Researcher: The target is a CSD domain-containing protein from Actinomycetota: MTPQAHGVITSFDPEVGLGEVDVDGVTLPFHCIAIADGSRNIEVGAEVTVSSTRRFGRVEASRISRRAG

The starting design is a 79-residue minibinder: QSPIDKVFSRLSKYKNIGELIEEIKKVAAENYPEEKAKLLESLLLMAKPMIEERLKSGKQSFEEVAEELRKDLNEILNQ

Backbone model:
Amino acid sequence: MTPQAHGVITSFDPEVGLGEVDVDGVTLPFHCIAIADGSRNIEVGAEVTVSSTRRFGRVEASRISRRAG
Amino acid sequence: QSPIDKVFSRLSKYKNIGELIEEIKKVAAENYPEEKAKLLESLLLMAKPMIEERLKSGKQSFEEVAEELRKDLNEILNQ
Repeated sequence: MTPQAHGVITSFDPEVGLGEVDVDGVTLPFHCIAIADGSRNIEVGAEVTVSSTRRFGRVEASRISRRAG
Repeated sequence: QSPIDKVFSRLSKYKNIGELIEEIKKVAAENYPEEKAKLLESLLLMAKPMIEERLKSGKQSFEEVAEELRKDLNEILNQ
């Protein structure tokens, strides 16, 4: 079972589709396809639930869901 | 099999990860819709520095890293 964690989006470039999410002081990269609602867009500062997996030899955020406020 | 699997079947043709990545981008542009090709390009942009770091460490061969890249790309592209 892949653990889920709370994170905050620290960067996102919608033209490239790449971003970073901070999870307990660890910065994980993510690709826009990981954004669970299919929007391929997310705002910096958004609070999210993050699932991670190993891809390309490193841990990345593989599923990002906005937390309900 | 995906269009990019053909690139990996010719792995011995490439001398470094940069050459492999450029050929993957070319094949993707020729065989996928523009939207999917752009997604693949951004995935490769994210992956390249991670792969280069692994190759610099000397812990994995180019062939081992390339096979992992192939599997990860196919997994992502088939979602």

How does it sit?

Modeller: All structures and binding outcomes here are computed, not measured. The binder's third and fourth helices face the target. Its Leu39, Leu43 and Met46 lie against target His31, while Ala47, Met50, Leu69 and others gather around target Phe56. Binder Glu35 forms a salt bridge with target Arg40.

Researcher: The first round changes binder Leu43 to Lys, beside target His31. What happens?

Modeller: Predicted affinity falls, and no reliable pose emerges. A charge may be poorly tolerated in place of this hydrophobic side chain.

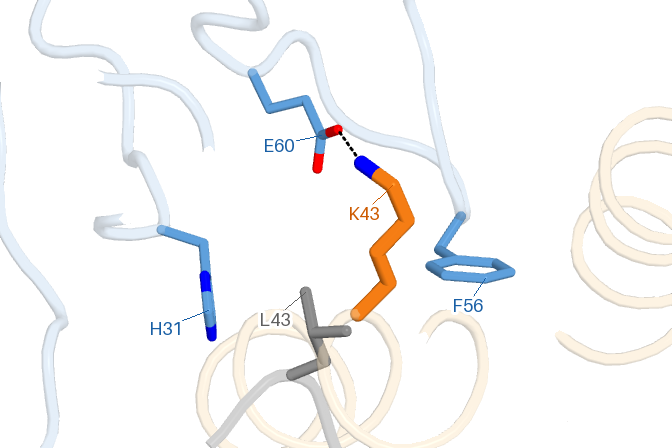
Leu43 to Lys, with the old side chain gray, the new one orange, and target His31, Phe56 and Glu60 blue. In every panel, a dashed line is a polar contact in that particular model; a bond that most other predictions lack is treated as absent in the text.

Researcher: What about Leu39 to Val with Ser42 to Asp? Leu39 touches target His31 and Arg40, and both its backbone and Ser42 hydrogen-bond to that histidine.

Modeller: The pair scores below the start, with its placement uncertain. Valine's shorter reach or aspartate's charge could be responsible.

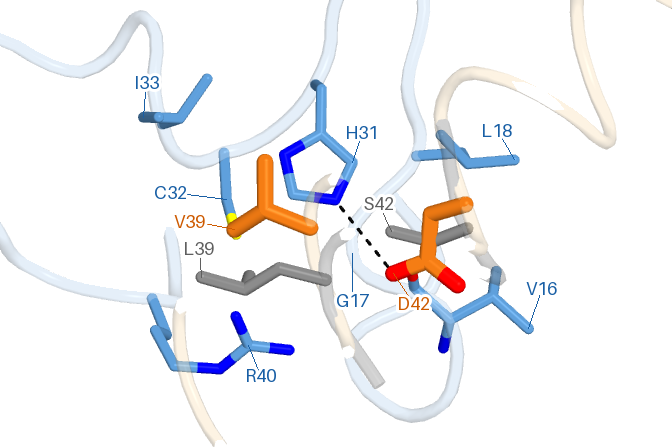
Leu39 to Val and Ser42 to Asp, near target His31 and Arg40.

Researcher: And Leu43 to Glu with Ile76 to Ser? Leu43 meets target His31, and Ile76 meets target Ile33 and Arg55.

Modeller: Predicted affinity falls, leaving no trustworthy pose. Both changes remove hydrophobic surface, so either might contribute.

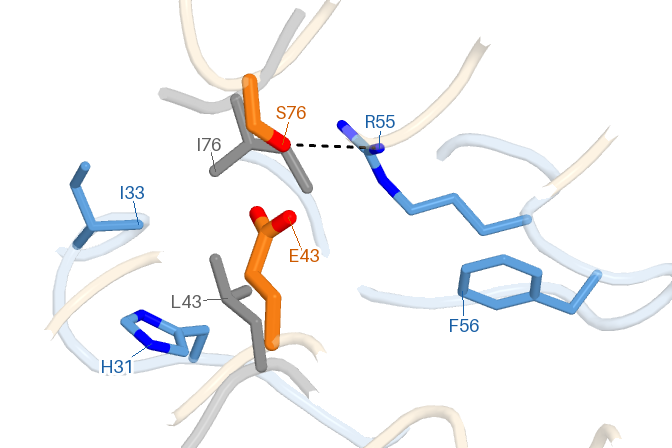
Leu43 to Glu and Ile76 to Ser, with target His31, Ile33 and Arg55.

Researcher: Next come Leu39 to Gln, at target His31 and Arg40, and Leu69 to Val, at target Phe56.

Modeller: This scores below the start and has no clear binding mode. Losing either leucine may loosen the packing.

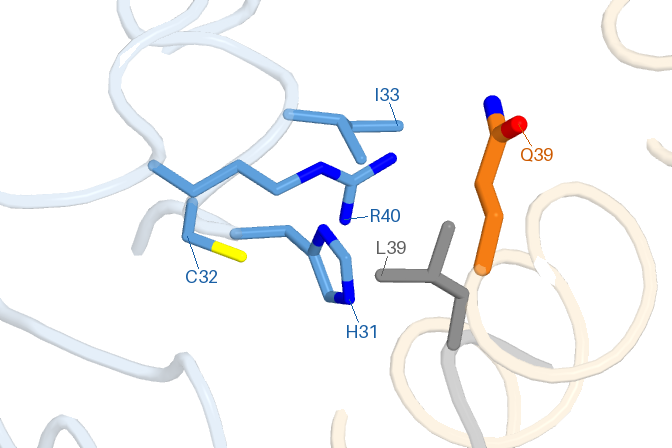
Leu39 to Gln, beside target His31, Ile33 and Arg40.

Researcher: How about Asp72 to Glu with Leu73 to Ser? Both originals touch target Phe56, and Asp72 also hydrogen-bonds to its backbone and contacts target Arg55.

Modeller: Predicted affinity falls, so the start remains the working design. The pose is uncertain, but serine plausibly covers the aromatic ring less well than leucine.

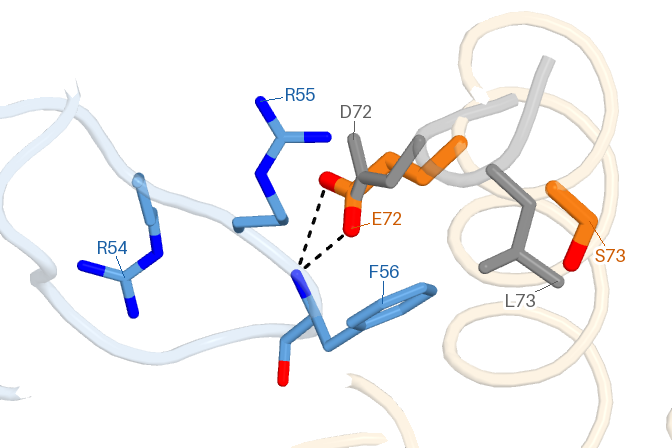
Asp72 to Glu and Leu73 to Ser, with target Arg55 and Phe56.

Researcher: Now Ser42 to Gly with Arg54 to Gln. The serine hydrogen-bonds to target His31. The arginine lies against target Phe56 and Gly57, bonding to the former's backbone.

Modeller: This scores far above the start and becomes the working design. Gly42 only grazes the target, and Gln54 touches target Phe56 without the hydrogen bond. Binder Ile51 and Val65 now reach that phenylalanine and Glu68 bonds to its backbone, while Leu43 and Met46 lose some contacts. Smaller side chains may let the helices resettle, though neither change can be credited alone.

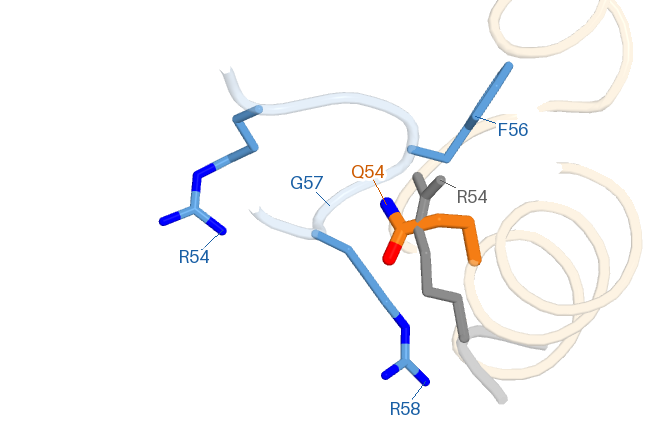
Binder Arg54 to Gln, with target Phe56, Gly57 and Arg58.

Researcher: In this design, Glu53 and Glu75 form salt bridges with target Arg58 and Arg55, respectively. What do Glu53 to Ile and Glu75 to Lys do?

Modeller: Predicted affinity falls. Ile53 makes no lasting contact, and Lys75 rests on target Ile33. A new bridge from binder Lys38 to target Glu15 apparently cannot make up for those lost.

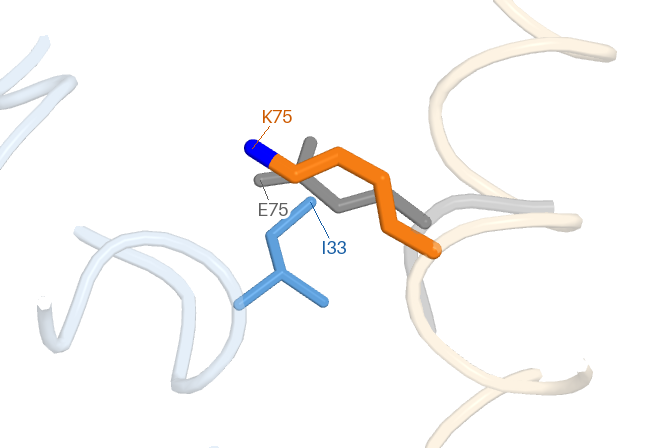
Glu75 to Lys near target Ile33, with the old binder laid onto the new pose.

Researcher: What if Leu39 to Gln, at target His31 and Arg40, comes with Glu53 to Lys, at the bridge to target Arg58?

Modeller: That scores far below the working design, without a dependable pose. Lysine may repel the arginine, and glutamine may pack less well than leucine.

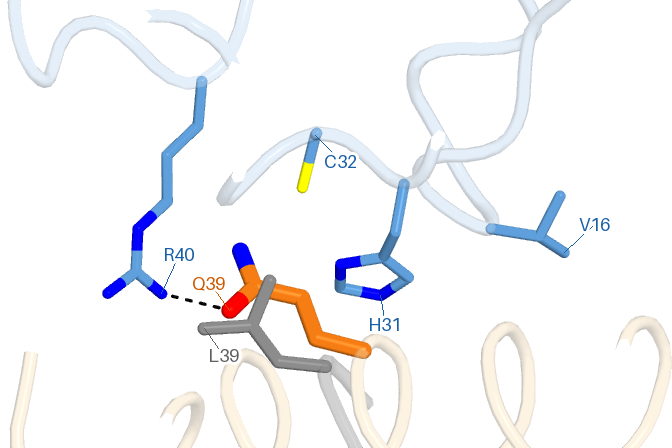
Leu39 to Gln, with target Val16, His31 and Arg40.

Researcher: And Met50 to Val alone? The methionine lies against target Phe56 and Arg58.

Modeller: Predicted affinity falls sharply. Val50 touches target Gly57 and Arg58 but misses Phe56. Binder Ile51 and Gln54 also leave that ring, and Glu53 loses its bridge. Methionine's long, flexible chain probably holds this patch together.

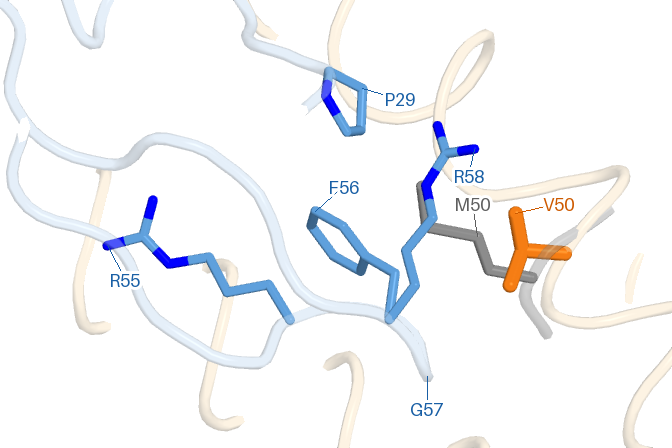
Met50 to Val, among target Phe56, Gly57 and Arg58.

Researcher: Another round pairs Met50 to Phe, in that same patch, with Glu68 to Arg. Glu68 touches target Phe56 and bonds to its backbone.

Modeller: The result scores far below the working design. Phe50 keeps only target Arg58, Arg68 has no stable partner, and Glu53's bridge goes again. A rigid ring may fit poorly here, though the charge reversal could also be to blame.

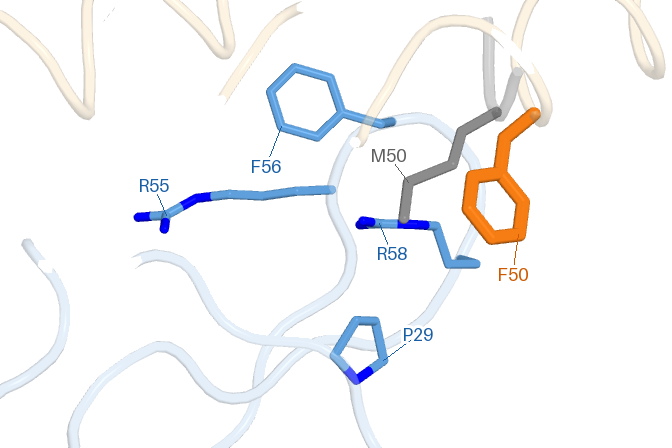
Met50 to Phe, beside target Pro29, Phe56 and Arg58.

Researcher: What about Met46 to Leu, where the methionine now contacts target Leu18 and Phe30?

Modeller: Predicted affinity falls. Leucine keeps target Leu18 but trades Phe30 for Pro29, suggesting that an unbranched chain follows this strand surface better.

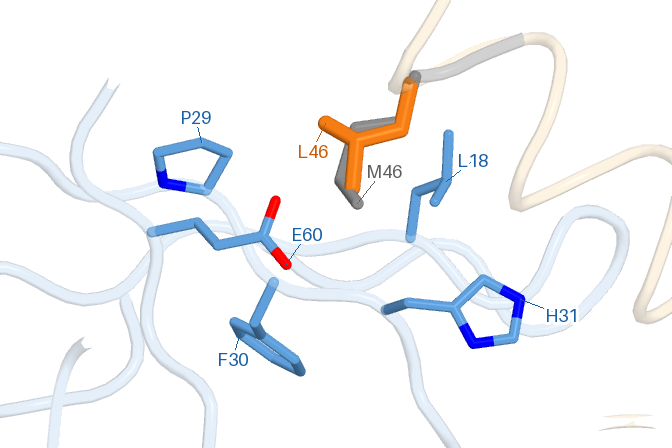
Met46 to Leu, with target Leu18, Pro29 and Phe30.

Researcher: And Ile76 to Val? The isoleucine currently rests on target His31.

Modeller: It scores above the working design and is carried forward. Valine only brushes target His31 and Ile33. It may relieve crowding, but the contacts do not explain the gain.

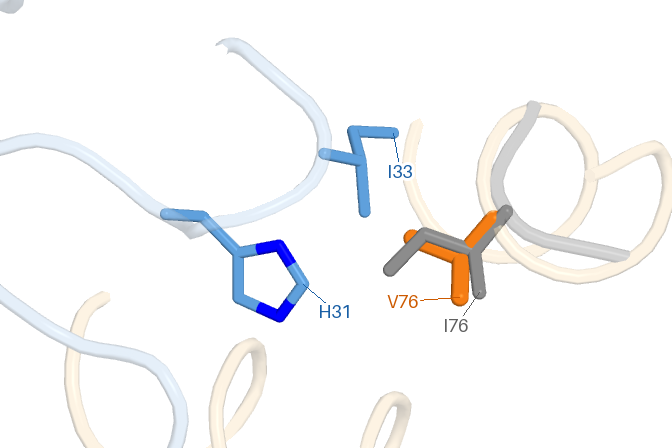
Ile76 to Val, beside target His31 and Ile33.

Researcher: Next are Val65 to Ile, at target Phe56, and Gln79 to Trp, where the binder's tail touches target Ile33.

Modeller: Predicted affinity falls steeply. Both contacts persist, and tryptophan also reaches target Gly38 and Arg40, so the contacts offer no clear reason.

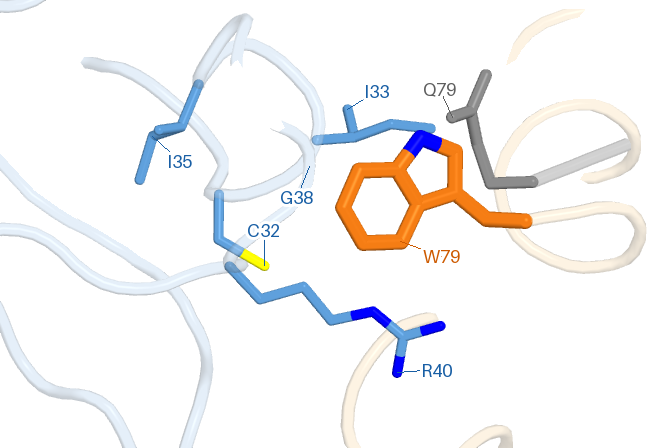
Gln79 to Trp, with target Ile33, Gly38 and Arg40.

Researcher: What of Gln54 to Asn with Asp72 to Ala? Gln54 touches target Phe56, and Asp72 forms a salt bridge with target Arg55.

Modeller: Predicted affinity rises greatly, and both changes join the working design. Asn54 hydrogen-bonds to target Arg58 and the Phe56 backbone, while binder Val65 leaves that ring. Ala72 still touches target Arg55, without the bridge. The shorter amide may be better placed for bonding, but alanine's share cannot be separated.

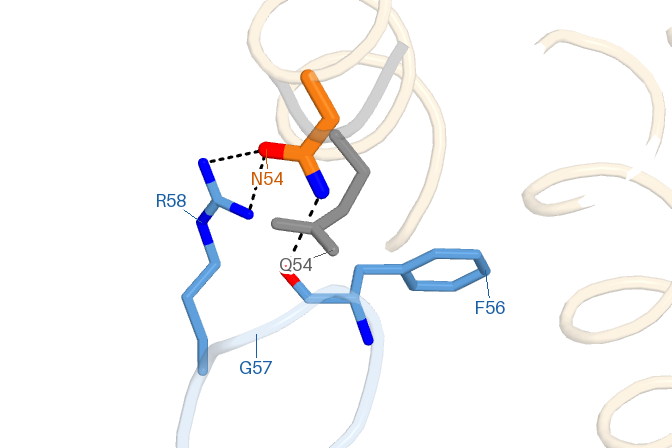
Gln54 to Asn, with target Phe56, Gly57 and Arg58.

Researcher: Then Glu35 to Arg with Leu43 to Tyr? Glu35 pairs with target Arg40, while Leu43 hardly reaches target His31 and Arg55.

Modeller: Together they score far below the working design. Tyr43 lies against target His31 and hydrogen-bonds to target Arg55 and Glu60, but Arg35 puts positive charge beside target Arg40. Trading attraction for repulsion probably outweighs the added contacts.

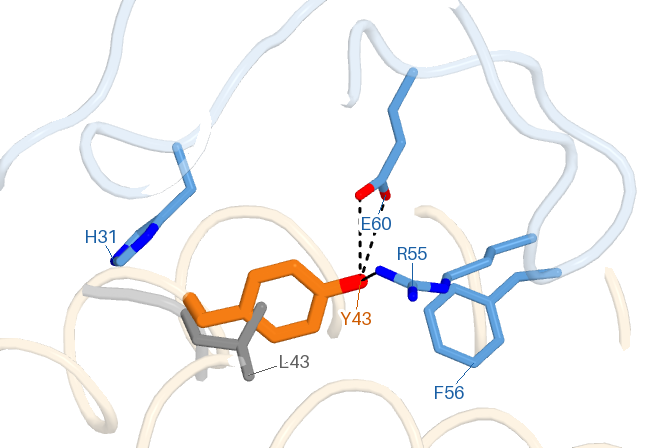
Leu43 to Tyr, among target His31, Arg55 and Glu60.

Researcher: How do Glu68 to Arg and Ala72 to Thr fare? Both current residues touch target Arg55, and Glu68 also contacts target Phe56 and bonds to its backbone.

Modeller: Predicted affinity falls a long way. Arg68 bonds to the backbone of target Arg55 instead, and Thr72 touches target Arg55 and Phe56. Positive charge may be unwelcome beside that arginine, or threonine may crowd the site.

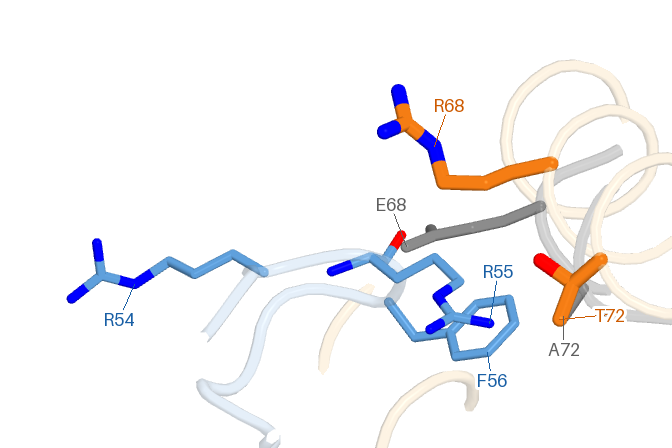
Glu68 to Arg and Ala72 to Thr, with target Arg55 and Phe56.

Researcher: Which design is best overall?

Modeller: The one carrying Ser42 to Gly, Arg54 to Asn by way of Gln, Asp72 to Ala and Ile76 to Val. It scores far above the start, with a confidently predicted interface.

Its sequence is: QSPIDKVFSRLSKYKNIGELIEEIKKVAAENYPEEKAKLLEGLLLMAKPMIEENLKSGKQSFEEVAEELRKALNEVLNQ

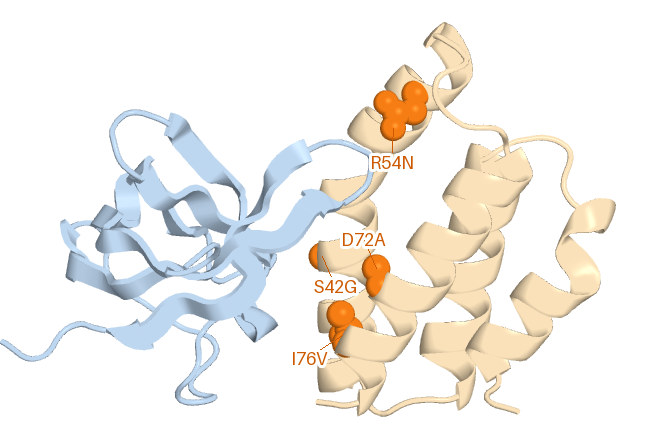
The final complex, with the target pale blue, the binder pale orange and side chains that differ from the start as orange spheres.

Researcher: What does this target want from a binder?

Modeller: The predictions favor hydrophobic packing flanked by acidic residues. Binder Leu39 covers target His31, and Met46 spreads over target Leu18 and Phe30. Binder Ala47, Met50, Ile51 and Leu69 surround target Phe56, whose backbone bonds to binder Asn54 and Glu68. Binder Glu35, Glu53 and Glu75 pair with target Arg40, Arg58 and Arg55, respectively.

They also favor smaller side chains at binder positions 42, 54, 72 and 76, although only Val76 is isolated by a single change. They argue against replacing Met46 or Met50 with branched residues and against a charge at 43. Less certainly, since those changes come in pairs, they disfavor losing Leu39 or putting positive charge at 35, 53, 68 or 75, opposite the target's arginines.